# Reading the interface between a minibinder and TsaE

The surface this minibinder covers on the bacterial tRNA threonylcarbamoyladenosine biosynthesis protein TsaE consists of an exposed strand, the loop leading into it, and neighbouring loops and helices. The structures and binding outcomes here are all predictions, with no experiments behind them.

Target: MDLREAARRPWSAGSGTAGSHARSGGGPMSTELEPILVLSTDLPDPEATHRFGVELGRVLVSGDTLALIGPLGAGKTHLARGLAVGLEVDPDAWLTSPTFTLMAQFPCREGIFYHLDLYRLGHESALWELGFFDVLHAGGVVAVEWWDNFLDTLLPSTLVLRLDMIPQRPEARTLGIWTLPADGWEDRVKRLRALGLH

Starting binder: MKPLSVEDAREAYLELAEEFPEFADFFEDYYESLAEDIKKASKGGGGVYTTIDAEPPDDLTEEEKEAWRAFLRALSER

Folding the sequences together gives this model.
Amino acid sequence: MDLREAARRPWSAGSGTAGSHARSGGGPMSTELEPILVLSTDLPDPEATHRFGVELGRVLVSGDTLALIGPLGAGKTHLARGLAVGLEVDPDAWLTSPTFTLMAQFPCREGIFYHLDLYRLGHESALWELGFFDVLHAGGVVAVEWWDNFLDTLLPSTLVLRLDMIPQRPEARTLGIWTLPADGWEDRVKRLRALGLH
Amino acid sequence: MKPLSVEDAREAYLELAEEFPEFADFFEDYYESLAEDIKKASKGGGGVYTTIDAEPPDDLTEEEKEAWRAFLRALSER
């Protein structure tokens, strides 16, 4: 299975790639948790993708972690820029064409906004050198592009955002947002559905 | 881990351009791109980070990939 096929399944963190570490007991964490669709919408053009990111960023809070998933050119970085605007990151600070940068951090309304792009990482050990796991638990807001390259590292509370292209509508995208029913999921769903885009 | 700085990027570029003049334009182009990113992020009080384990862009030649890795190593040594 190639990585692009694995990345098409927006909610696989607790299934195949996490290995067979599922508990056999009937504790509060079940291996059969089904993802909850939070929101689904079409975005007619890149400006709509950016504006959705702005609205979403306005409702993000410290501790929120987002996986931005989709093929190259799907608009993940446009969405991430919108998130930064909604989180009140200085608009002059945002990177347009990073070459060497894998992680950028920015002061924001919720403390620190971390933007990561894992596309160029070949090994999980590089995540440790980057401080990735410390960032996931630092209490800021984290947006990660190409996290599907390392699906076994997804947090159960992660908001999975999937962008896909629409055939014959080259500027349009579909957007789906999922979460697992893990701690705090009801509040997350309530916050996000209040966006009024669904 | 320490954020990248323009001074360190410049020192890495100048050192490698002197040692490998055939790649001087290559190092200059990457230095200028990186310096722009560093300056933008630091304006807002933020920072940018990388790791020596990052893979070079796929569209580079094999010689350019080695130059790219050399630049990354020089950055990390500062």

The binder has 78 residues, so every higher number below belongs to the target. Each mutant is made from, and compared with, the best design so far, called the baseline.

## The target's F100 loop and its surroundings

Binder T50 hydrogen-bonds to the backbone of target F100, A54 rests on L102, and E55 lies against R120, pairing backbones with it. Could T50R+A54K+E55A boost binding?

Prediction: No, it likely reduces binding greatly. No reliable complex emerges, so contacts cannot tell us which edit is responsible.

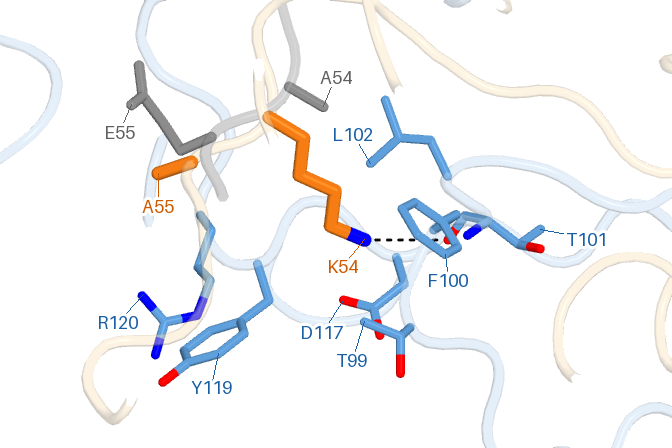
A54K and E55A near target L102, Y119 and R120, with old side chains gray, new ones orange and target residues blue. Here and below, any dashes link polar atoms that lie close in one sampled model; a bond that most other predictions lack is treated as absent in the text.

Y30F removes the hydroxyl from a ring on the binder's second helix that touches target T99 and F100. Would you tag it better, worse or a tie?

Prediction: Better, by far, and it becomes the baseline. F30 keeps F100 and leaves T99. Elsewhere, binder K40 reaches L95, E55 adds a backbone hydrogen bond to R120, and D58 bonds to Y119. A purely nonpolar ring probably suits F100's surroundings, where a hydroxyl could be costly to bury.

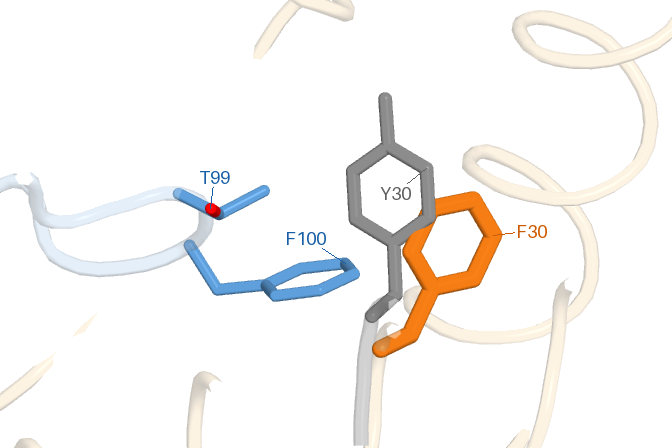
Y30F beside target T99 and F100.

## The paired strands and their flanks

Consider D29R+G47K+D53Y. Binder D29 has no lasting partner, G47 pairs backbones with target Q105, and loop residue D53 touches A126 near the like-charged E129. Does this mutant raise, lower or preserve binding?

Prediction: Raises it, and all three edits carry forward. K47 keeps the pairing and also lies against Q105, Y53 covers A126 and E129, and R29 remains unengaged. Binder K40 gains D92 and a hydrogen bond to W94's backbone, while the T51–E129 and D58–Y119 bonds and the L72–F100 contact disappear. Relief of charge repulsion is a plausible reason, though no edit is isolated.

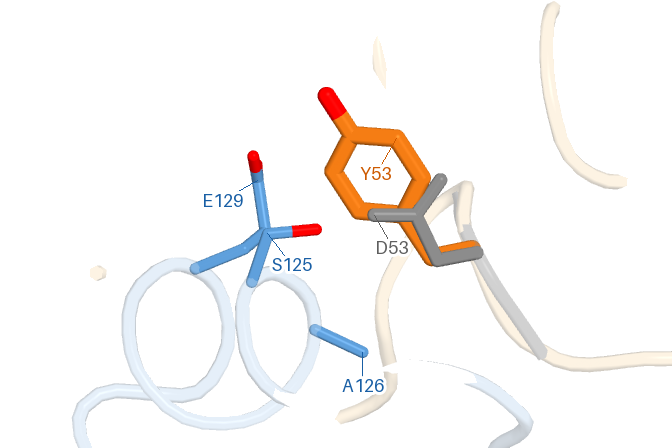
D53Y beside target S125, A126 and E129.

Binder M1 touches target L130, loop residue G45 grazes P107, and S76 in the third helix has no stable contact. In your opinion, does M1P+G45L+S76G push affinity up or down?

Prediction: Up, making this the baseline. P1 retains L130, L45 settles against P107, and binder A41 now meets F106; G76 stays out of contact. The extra nonpolar packing may explain the gain, but the credit belongs to the set.

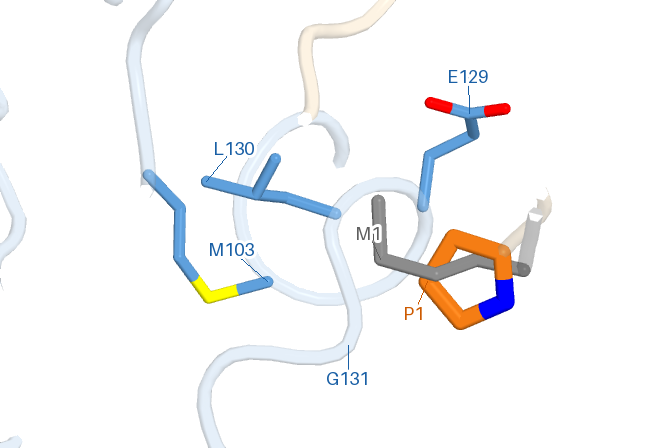
M1P near target M103, E129 and L130.

On the binder's strand, K47 pairs backbones with target Q105 and leans against it. Could K47Y boost binding?

Prediction: No, binding likely stays about level, and K47 is kept. Tyrosine makes the same contacts, while binder W68 gains T99 and S33 loses its hydrogen bond to that residue. Either side chain apparently serves beside Q105.

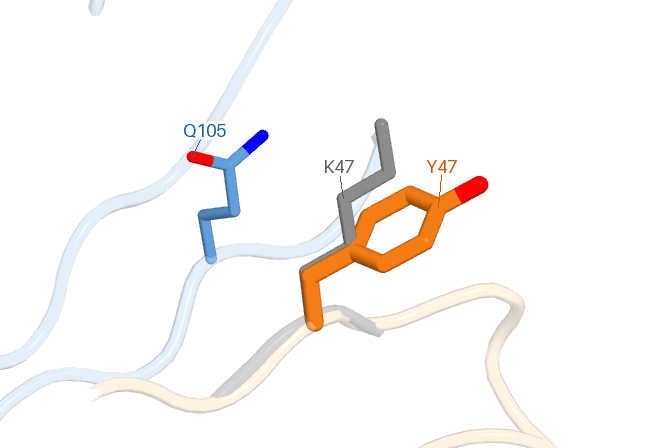
K47Y beside target Q105.

F30M+V48L+F71D changes binder rings that meet target F100 from the second and third helices, plus a strand valine touching T101 and A104. Is it better, worse or a tie?

Prediction: Much worse, with no trustworthy placement of the binder. Trading aromatic packing for a charge beside F100 could be costly, although any of the edits may contribute.

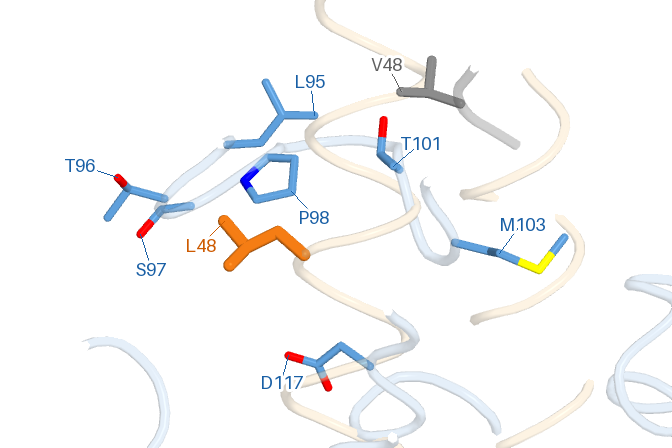
V48L overlaid on the baseline pose, near target L95, T101 and M103.

Consider L45Y+Y53E+A54P, all in binder loops. L45 touches target P107, Y53 covers H123, A126 and E129, and A54 brushes L102, R120 and L121. Is binding raised, lowered or preserved?

Prediction: Lowered sharply. Y45 keeps P107, P54 meets L102 and L121, and binder T51 gains L102 and L130. However, E53 packs only against A126, with its charge near E129, and binder E55 stops packing against R120. Renewed repulsion and lost ring surface may outweigh the added contacts, and proline could also strain the loop.

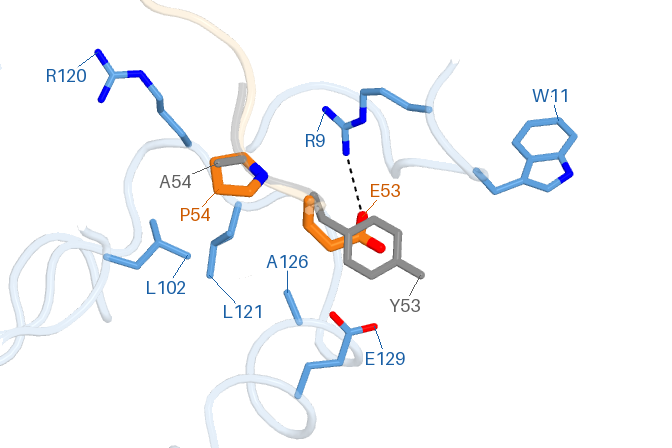
Y53E and A54P near target L102, L121, A126 and E129, with the baseline overlaid on the mutant's pose.

## The target's nonpolar patches and R120

Binder P1 sits on target L130, F30 on F100, and A41, in the second helix, on F106. Which way would you expect P1D+F30A+A41M to move affinity?

Prediction: Far down, and no convincing bound arrangement appears. Alanine may leave a hollow beside F100, while aspartate is a poor partner for leucine and methionine could crowd F106.

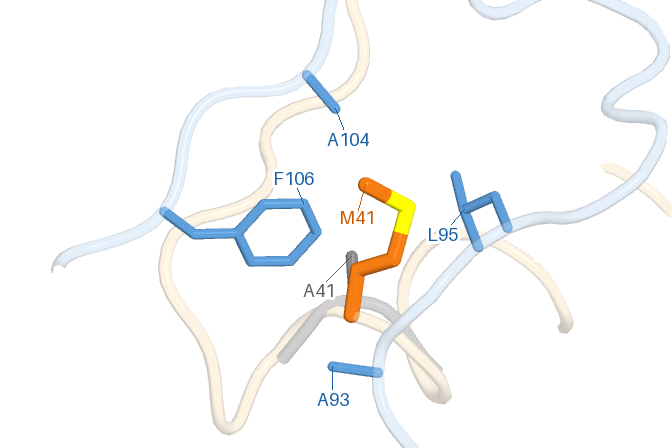
A41M overlaid on the baseline pose, near target A93, L95, A104 and F106.

Binder G46 skims target Q105 and F106, V48 contacts T101 and A104, and loop residue P57 rests on R120. Could G46D+V48H+P57S strengthen binding?

Prediction: No, it likely weakens it severely, leaving the binder's position uncertain. Histidine may be too bulky or polar for the valine's site, and replacing glycine and proline changes which shapes the loops prefer.

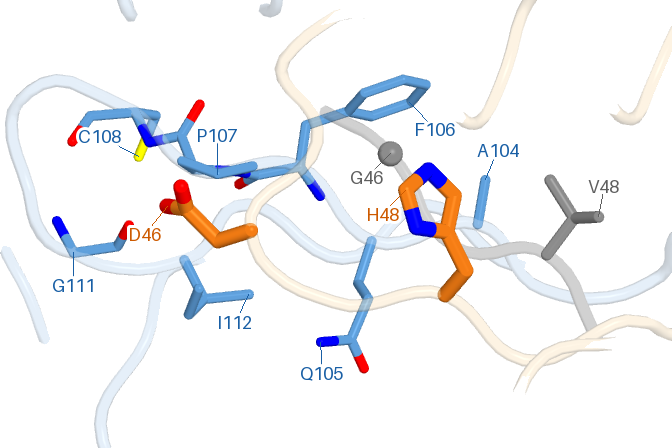
V48H and G46D overlaid on the baseline pose, near target A104, Q105 and F106.

A41F+P57Y+W68M replaces binder residues that touch target F106, R120 and F100, respectively. Which tag fits: better, worse or tie?

Prediction: Worse by a wide margin, without a dependable complex to inspect. The new rings may not fit where compact residues sat, and losing tryptophan may uncover part of F100.

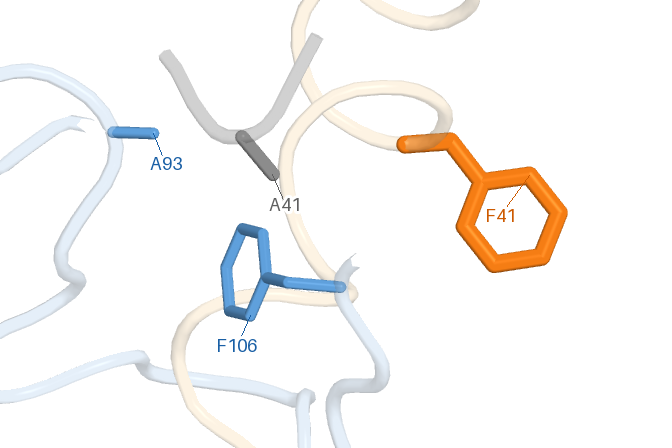
A41F overlaid on the baseline pose, beside target A93 and F106.

## The binder's helices and neighbouring strand

Consider F30Y+L34Y+V48M. Binder F30 and L34 both contact target F100, while V48 meets T101 and A104. Does the combination raise, lower or preserve binding?

Prediction: Lowers it greatly, and the docking is unresolved. F30Y reverses an edit that was favorable on its own, so it is a reasonable suspect, but the larger residues at 34 and 48 may add crowding.

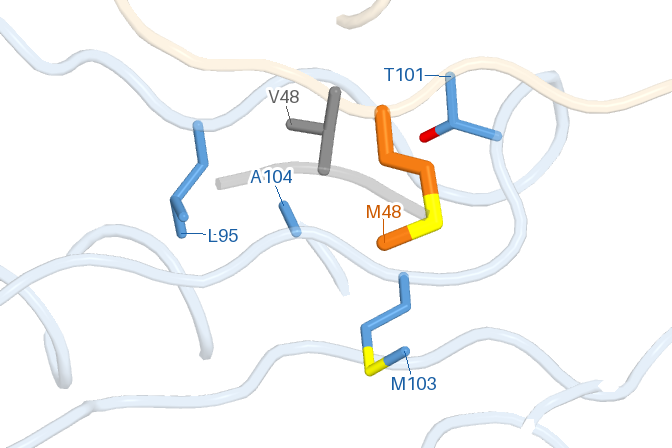
V48M among target L95, T101, M103 and A104.

D37, on the binder's second helix, lies against the nonpolar target residues L95 and P98. What is your view: does D37V push affinity up or down?

Prediction: Down, steeply. V37 keeps L95 but loses P98, and binder S33 loses its hydrogen bond to T99. That bond also vanishes with K47Y at no apparent cost, so its loss is unlikely to be the whole explanation. Valine's branched shape may simply fit poorly here, despite the nonpolar neighbours.

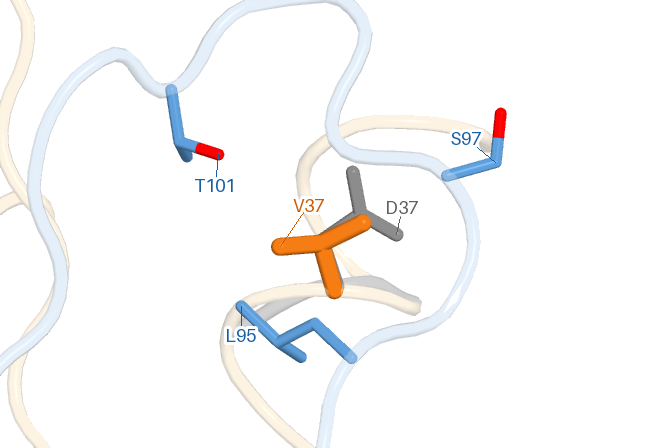
D37V near target L95, S97 and T101, with the baseline overlaid on the mutant's pose.

Binder F30 touches target F100, while K47 and E55 pack and pair backbones with Q105 and R120, respectively. Could F30L+K47I+E55I improve binding?

Prediction: No, a large loss is likely, and no credible binding geometry is found. Leucine lacks the flat ring, and the isoleucines might disturb backbone pairing, but these effects cannot be separated.

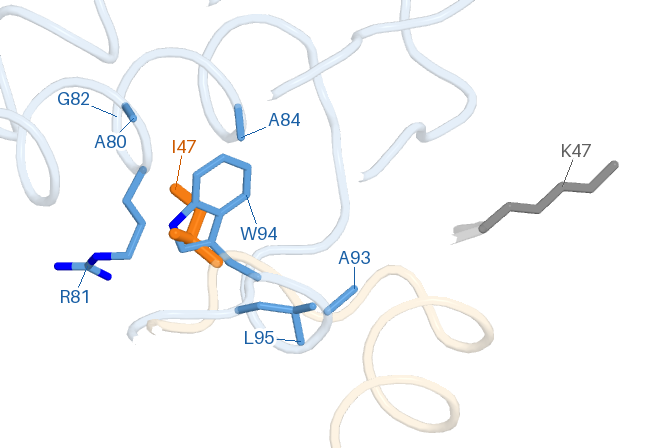
K47I overlaid on the baseline pose, with target R81, A93, W94 and L95.

F30M+L34N+D58E alters binder helix residues that contact target F100 and a loop aspartate just within reach of Y119. Would you call it better, worse or a tie?

Prediction: Far worse. M30 and N34 still touch F100, binder L72 joins them, and E58 has no persistent partner. The contacts alone do not explain the drop; perhaps a flexible chain and a polar amide enclose the ring less well.

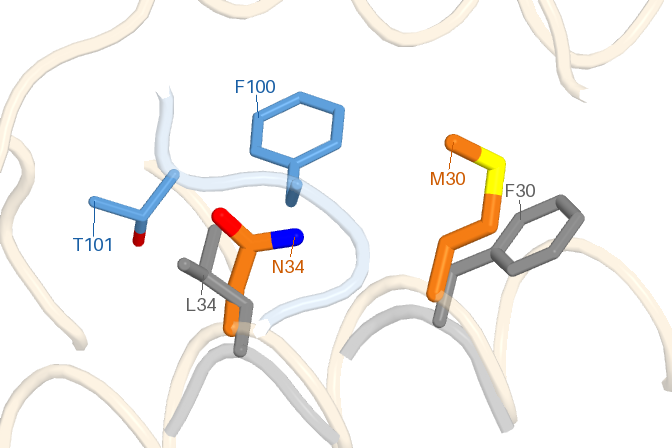
L34N and F30M beside target F100 and T101.

Consider Y49S+P57N+F71Y. Binder Y49 pairs backbones with target L102 and M103, lies across M103 and Q105, and hydrogen-bonds to Q105. P57 touches R120, and F71 touches F100. Does binding rise, fall or hold?

Prediction: It falls a long way, with no well-defined complex. Serine could still pair its backbone but cannot replace the ring's surface, and a hydroxyl near F100 or a looser loop may also hurt.

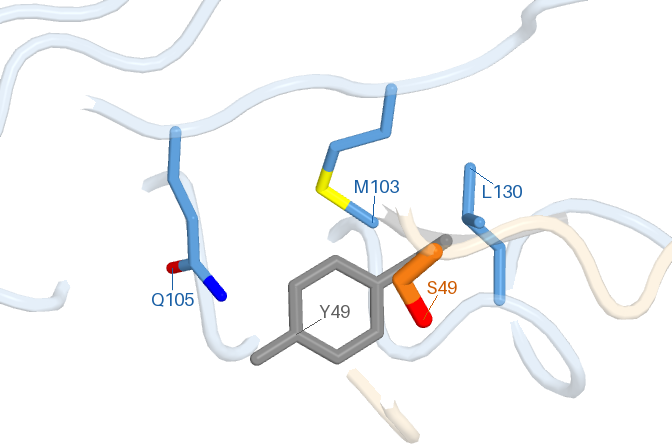
Y49S near target M103, Q105 and L130.

## The whole interface

The best design carries M1P+D29R+Y30F+G45L+G47K+D53Y+S76G. It is predicted to bind far better than the starting design, and its interface is modelled with confidence.

Final binder: PKPLSVEDAREAYLELAEEFPEFADFFERFYESLAEDIKKASKGLGKVYTTIYAEPPDDLTEEEKEAWRAFLRALGER

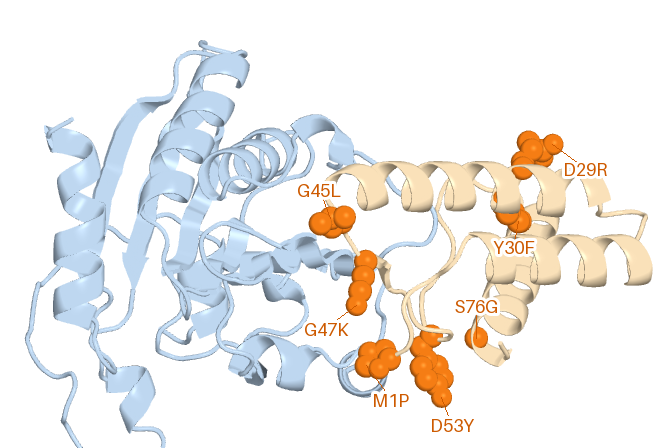
The final complex, with the target pale blue, the binder pale orange and side chains that differ from the start as orange spheres.

The predictions favor a nonpolar pocket around target F100, built from binder F30, L34, W68 and F71. Phenylalanine over tyrosine at 30 is the only gain traced to a single edit. Nearby, they prefer aspartate to valine at 37, against L95 and P98.

They also favor a binder strand paired with target L102, M103 and Q105, with compact V48, aromatic Y49, and either lysine or tyrosine at 47. On the flanks, grouped edits point to small A41 against F106, leucine at 45 against P107, an uncharged ring at 53 beside E129, and E55 and P57 retained along R120.

The modelled results argue against an acid facing target E129, larger replacements for binder V48, and smaller or more polar side chains around target F100, though each of these warnings rests mainly on mutants with several edits.